# Mutating a nanobody against an L7Ae-like protein

The target was a ribosomal protein L7Ae-like RNA K-turn-binding protein from Erysipelotrichaceae: MNKKVVSLCQLAFRAGKVSYGSRLIPSIQTRQAKLVCLSPFCGKNRTKKLHDKCAFYHIPCLTLADWDAISKKSIQSFAILDEGFAQAILEEMKG

The starting binder was a nanobody of 113 residues: QVQLQESGGGLVQPGGSLRLSCAASGTLASIIELGWYRQAPGKERELVASITRNGITSYAESVEGRFTISRDNVKNTLYLQMNSLKPEDTAMYYCRDFGGDSWGQGTQVTVSS

The site centred on the target strand C61–L64. Around it lay loop residues including P40, P60 and A65, a helix bearing K44 and H51, and the target's C-terminal stretch, L90–G95. Numbering is sequential along each chain and follows no antibody scheme. Every structure and binding outcome described here was computed rather than measured.

## R96→W

In the binder's CDR3, R96 hydrogen-bonded to the backbone of target P40. It was changed to tryptophan, and what followed was a large impairment of predicted binding.

W96 found no stable partner, binder E33 stopped packing against target H51, and binder T57 lost its backbone bond to target M93. The rigid indole probably could not replace arginine's long, flexible donor. The starting design remained the running best.

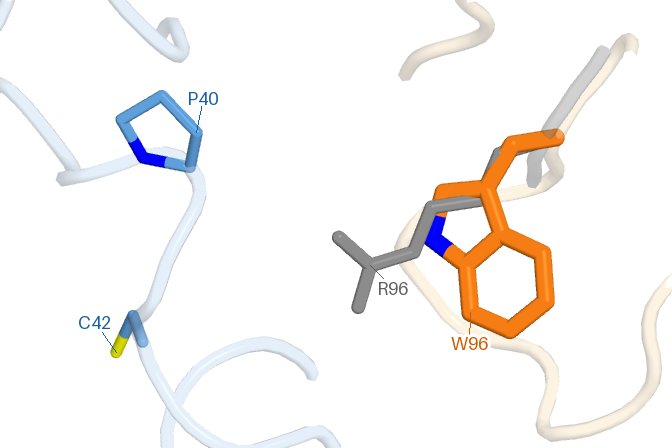
R96→W near target P40 and C42, with the old side chain gray, the new one orange and target residues blue. The close-ups each come from a single predicted structure, whose polar contacts are dashed; the text goes by what most predictions agree on, which may be fewer bonds.

## I56→V

I56 in CDR2, which rested against target M93, was shortened to valine. All told, this variant was predicted to bind much more weakly and was dropped.

V56 touched both L62 and M93 of the target, so the contacts did not explain the loss.

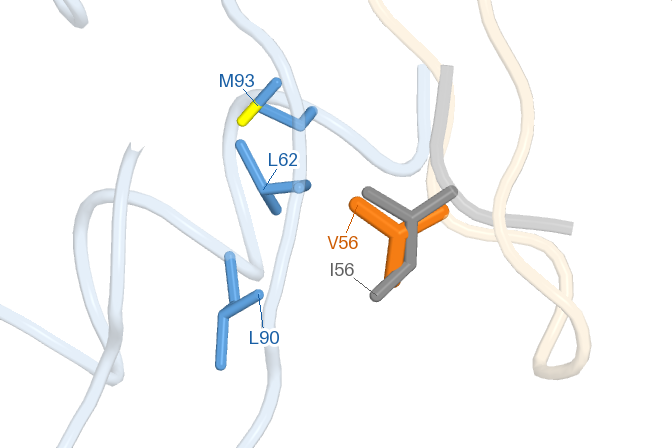
I56→V beside target L62, L90 and M93.

## G55→V

G55 in CDR2 only grazed target G95. Following its mutation to valine, the complex showed improved binding in the model.

V55 formed a backbone-to-backbone hydrogen bond with target G95, although binder E33 lost its packing against target H51. Valine may have restricted the flexible loop to a shape suited to the new bond. This variant became the running best.

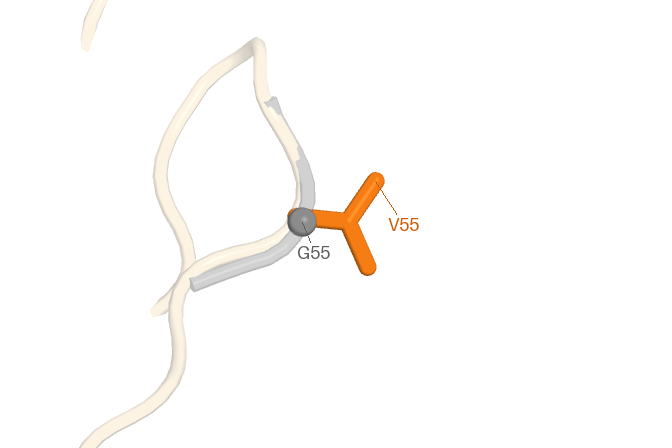
G55→V, with no target residue near enough to be drawn.

## T52→Y

T52 in CDR2 made only glancing contact with target C61 and L62 in the running best. Changing it to tyrosine greatly increased the binder's predicted affinity.

Y52 lay across target P60, C61 and L62, where its broad ring probably covered surface beyond threonine's reach. Binder L47, V55 and I56 gained packing against target T63, K94 and L90, respectively, while binder I32 left target H51 and binder E64 lost its bond to target N2. The mutation was carried forward with V55.

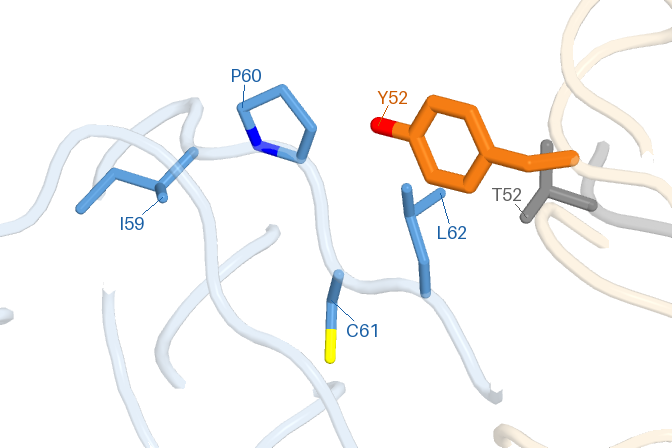
T52→Y beside target I59, P60, C61 and L62.

## E33→D

E33 in CDR1 hydrogen-bonded to target H51 and to the side chain and backbone of T63, while packing against both residues and L62. With aspartate here, computed binding deteriorated sharply versus the running best.

D33 kept the hydrogen bonds but lost the packing against target L62 and T63, suggesting that glutamate's extra methylene mattered. A new bond from binder E64 to the backbone of target M1 did not compensate, and E33 was retained.

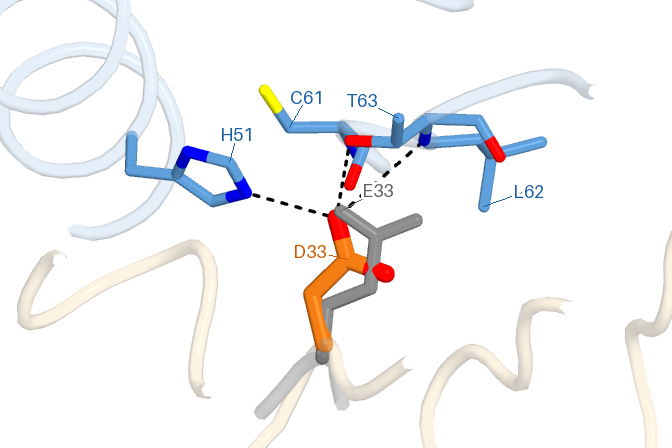
E33→D beside target H51, C61, L62 and T63.

## V55→L

Binder V55 leaned on target K94 and bonded to the backbone of G95. It was replaced with leucine, and the predicted consequence was severely impaired binding.

L55 merely brushed target M93, K94 and G95, and binder I56 also lost its contact with K94. Valine, branched next to the backbone, may have shaped this turn in a way that neither glycine nor leucine could. V55 stayed.

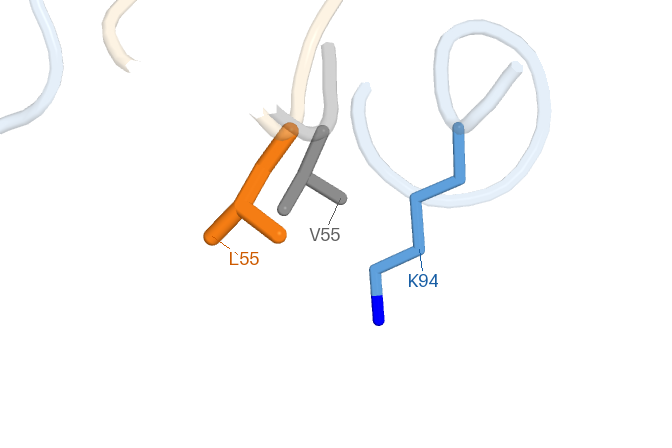
V55→L beside target K94.

## Y52→R

Binder Y52, which covered target P60, C61 and L62, was exchanged for arginine. Overall, the variant was expected to bind far more weakly.

It could not be placed reliably on the target, leaving no contacts to interpret. A flexible, charged side chain was plausibly a poor substitute for a ring on this largely nonpolar patch. Y52 stayed.

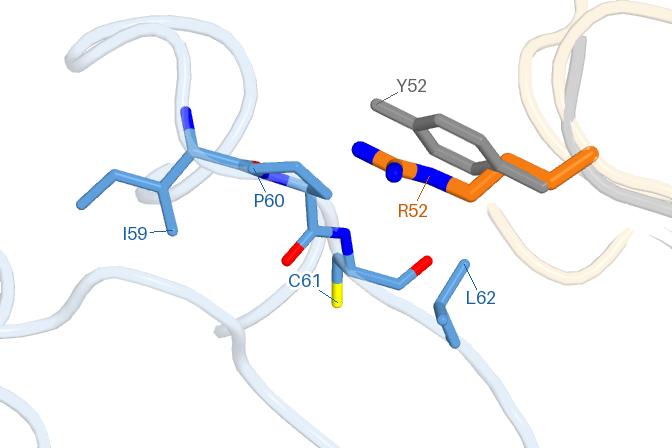
Y52→R laid onto the earlier design's pose, beside target I59, P60, C61 and L62.

## E33→Y

Binder E33 linked target H51 and T63 through hydrogen bonds. After its mutation to tyrosine, the complex showed greatly impaired predicted binding.

No dependable binding geometry emerged. Tyrosine removed the carboxylate and added bulk, either of which could have disrupted this polar junction. The variant was discarded.

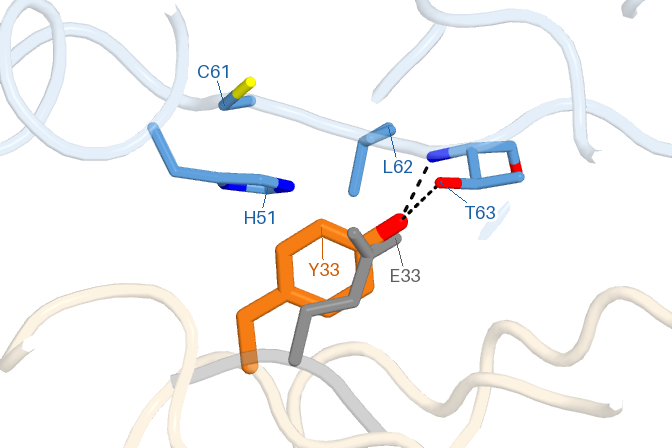
E33→Y with target H51, C61, L62 and T63.

## S50→R

S50 in CDR2 hydrogen-bonded to the backbone of target T63. Substituting arginine sharply decreased the binder's computed affinity.

The variant's position on the target was uncertain. Arginine was probably too large for a place where serine approached the strand so closely, and S50 was kept.

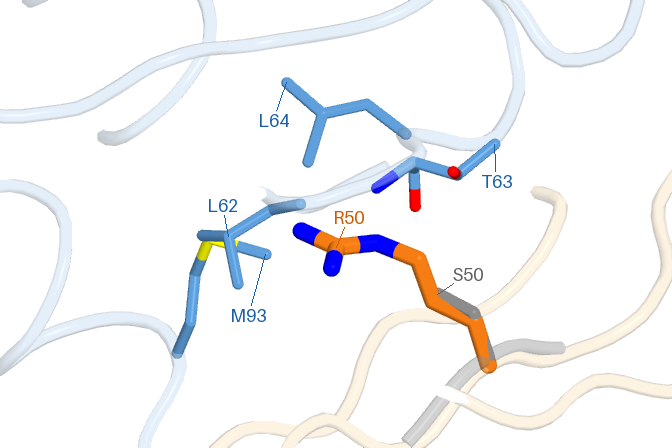
S50→R laid onto the earlier design's pose, near target L62, T63, L64 and M93.

## F98→Y

F98 in CDR3 sat against target H51 and T63. With tyrosine in its place, modelled binding deteriorated relative to the running best.

Y98 kept the same partners, and binder D101 even gained a salt bridge to target K44. The contacts therefore left the decline unexplained, though the added hydroxyl may have been costly to desolvate. F98 was retained.

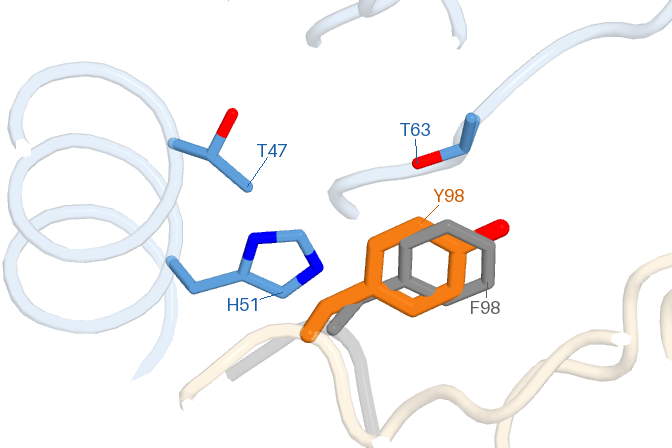
F98→Y beside target T47, H51 and T63.

## Y52→L

The binder's Y52 ring, spanning target P60 to L62, was changed to leucine. What followed was a large loss of predicted binding.

L52 reached only target L62. Hydrophobicity alone seemed insufficient without the ring's length and flat face, and the mutation was dropped.

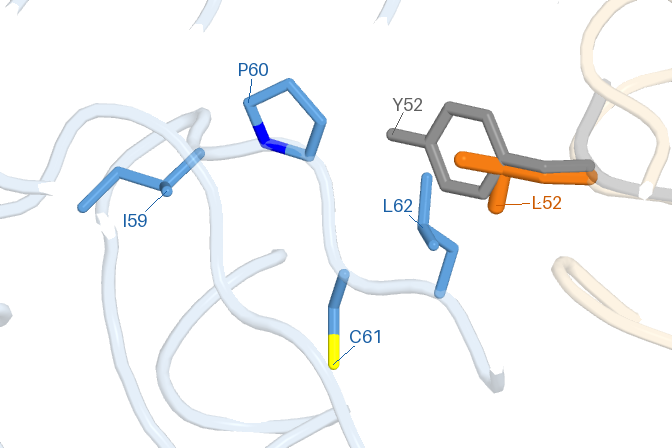
Y52→L beside target I59, P60, C61 and L62.

## Y52→G

Mutating binder Y52 to glycine removed the side chain that lay over target P60, C61 and L62. All told, this variant was modelled as binding much more weakly.

G52 made no lasting contact, and binder V55 and I56 both came away from target K94, although binder E64 gained contacts with target M1 and N2. The tyrosine, which was kept, may also have helped seat the rest of CDR2.

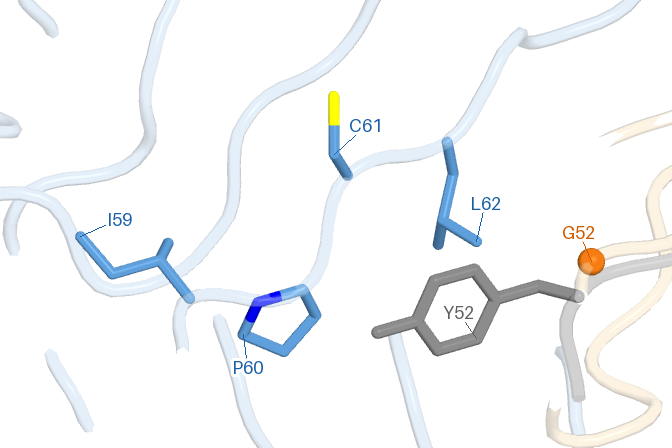
Y52→G beside target I59, P60, C61 and L62.

## T57→S

T57 in CDR2 shared a backbone hydrogen bond with target M93. Following mutation to serine, the complex showed essentially unchanged predicted binding.

S57 made the same bond, which apparently did not need threonine's methyl group. The running best kept T57.

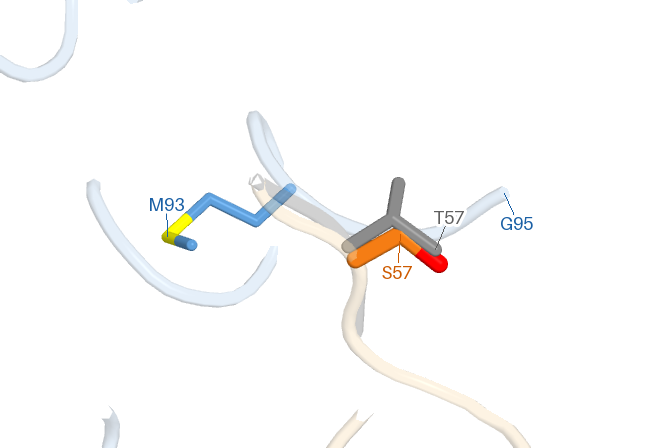
T57→S beside target M93 and G95.

## D101→Q

D101 in CDR3 lay against target K44. The change to glutamine decreased the binder's expected affinity.

Q101 scarcely met that lysine, and binder V55 lost its packing against target K94. Removing a negative charge beside a positive one probably weakened their attraction. D101 stayed.

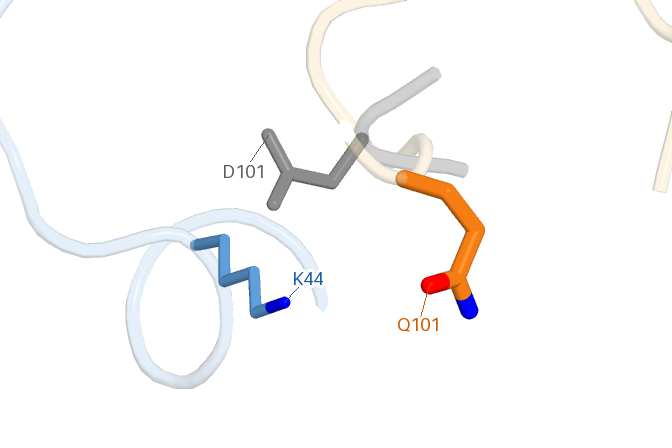
D101→Q near target K44, with the old binder laid onto the new pose.

## G100→W

G100 in CDR3 had no persistent contact with the target. With tryptophan there, computed binding held about steady versus the running best.

W100 likewise found no partner, although binder L47 gained contact with target L64. The indole probably lay outside the interface, and it was not adopted.

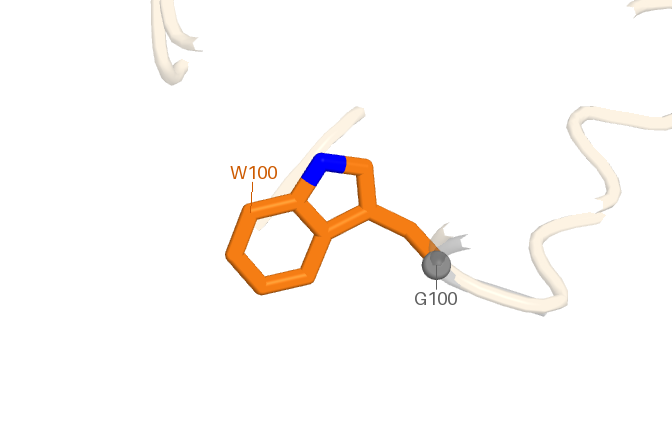
G100→W, with no target residue near enough to be drawn.

## I56→V alongside Y52 and V55

Binder I56, now nestled against target L62, L90, M93 and K94, was again changed to valine. The predicted result was no appreciable effect on binding.

V56 lost target K94 but kept the hydrophobic partners. The same mutation had been very damaging in the starting design, so Y52 and V55 may together have made the loop more tolerant. I56 was retained.

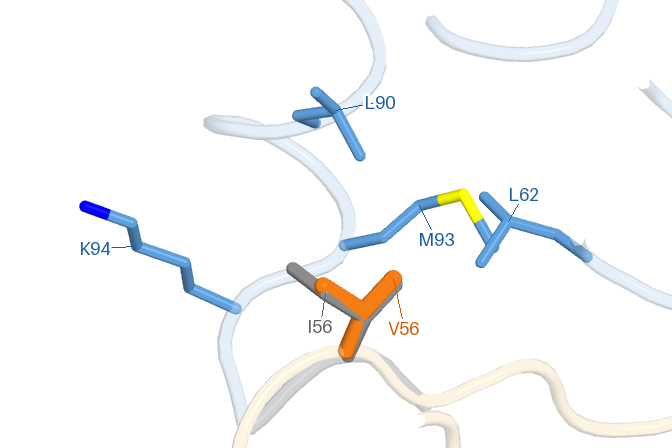
I56→V beside target L62, L90, M93 and K94.

## G99→H

G99 in CDR3, which skimmed target K48 and H51, was mutated to histidine. On balance, the variant was predicted to bind about as well as the running best.

H99 packed against target K48, H51 and D52 and hydrogen-bonded to D52. Why these contacts brought no gain was unclear; desolvation or loop strain may have offset them. G99 stayed.

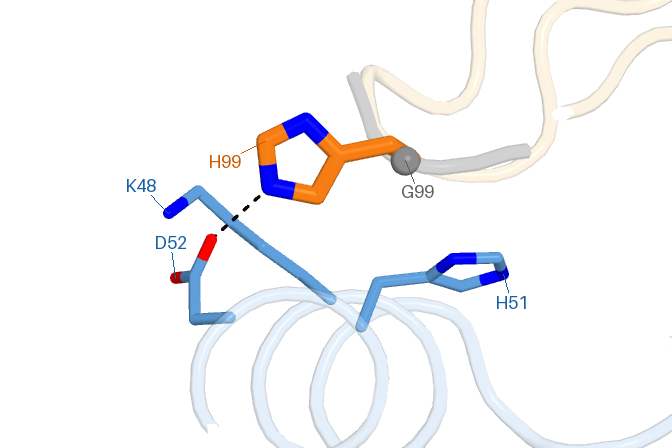
G99→H beside target K48, H51 and D52.

## E33→I

Binder E33 combined hydrogen bonds to target H51 and T63 with packing that extended to L62. Following its replacement by isoleucine, modelled binding was severely impaired.

The prediction settled on no trustworthy arrangement. Isoleucine's side chain cannot hydrogen-bond, and together with aspartate and tyrosine it suggested that this position needed both a carboxylate and glutamate's reach. E33 was kept.

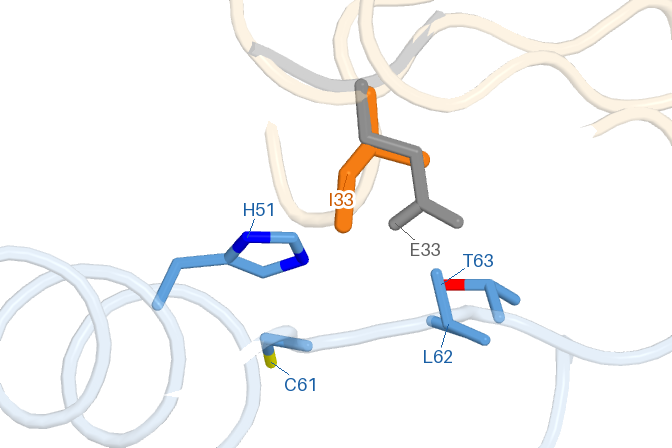
E33→I laid onto the earlier design's pose, beside target H51, C61, L62 and T63.

## I56→M

Binder I56 contacted target L62, L90, M93 and K94. The change to methionine lowered the predicted affinity, and it was not carried forward.

M56 lost target K94, while binder E64 gained a bond to the backbone of target M1. Valine had lost K94 without penalty in this background, so methionine's flexibility or unbranched shape was the likelier cause.

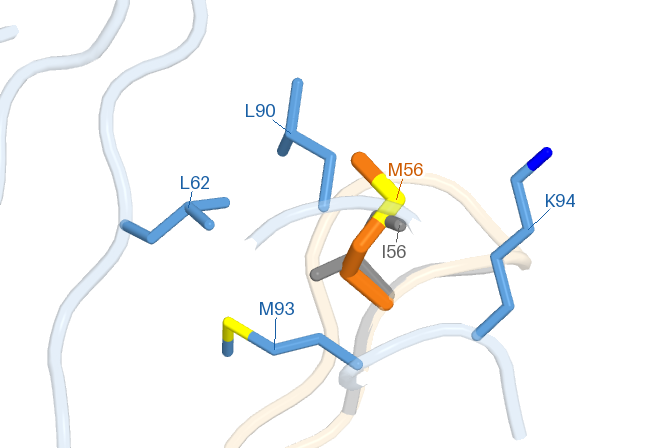
I56→M beside target L62, L90, M93 and K94.

## The final design

The best design overall carried G55→V and T52→Y and was predicted to bind far better than the starting nanobody.

Its sequence was: QVQLQESGGGLVQPGGSLRLSCAASGTLASIIELGWYRQAPGKERELVASIYRNVITSYAESVEGRFTISRDNVKNTLYLQMNSLKPEDTAMYYCRDFGGDSWGQGTQVTVSS

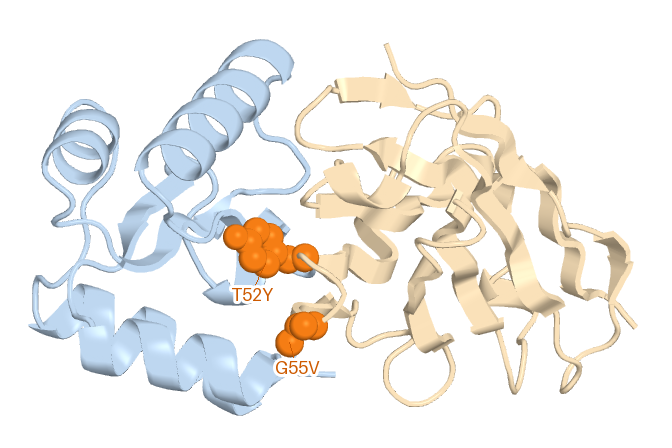
The whole final complex, with the target pale blue, the binder pale orange and the side chains that differ from the start as orange spheres.

## What this target wants from a binder

The predictions favored a binder fitted closely along the target's P60–T63 stretch. That meant tyrosine at binder position 52 to cover the nonpolar patch, glutamate at 33 to bridge target H51 and T63, and a small serine at 50 to bond with the strand's backbone. Toward the target's C-terminus, they favored valine at binder position 55 and a β-branched hydrophobic residue at 56, most dependably isoleucine. In CDR3, they preferred arginine at 96 (tested only in the starting design), phenylalanine at 98, and aspartate at 101 beside target K44.

The predictions argued against shortening or neutralizing binder E33, removing the ring at 52, putting arginine at 50, or placing longer side chains at 55 and 56. The mutations tried at binder positions 57, 99 and 100 were tolerated but brought no computed gain, even where they added contacts.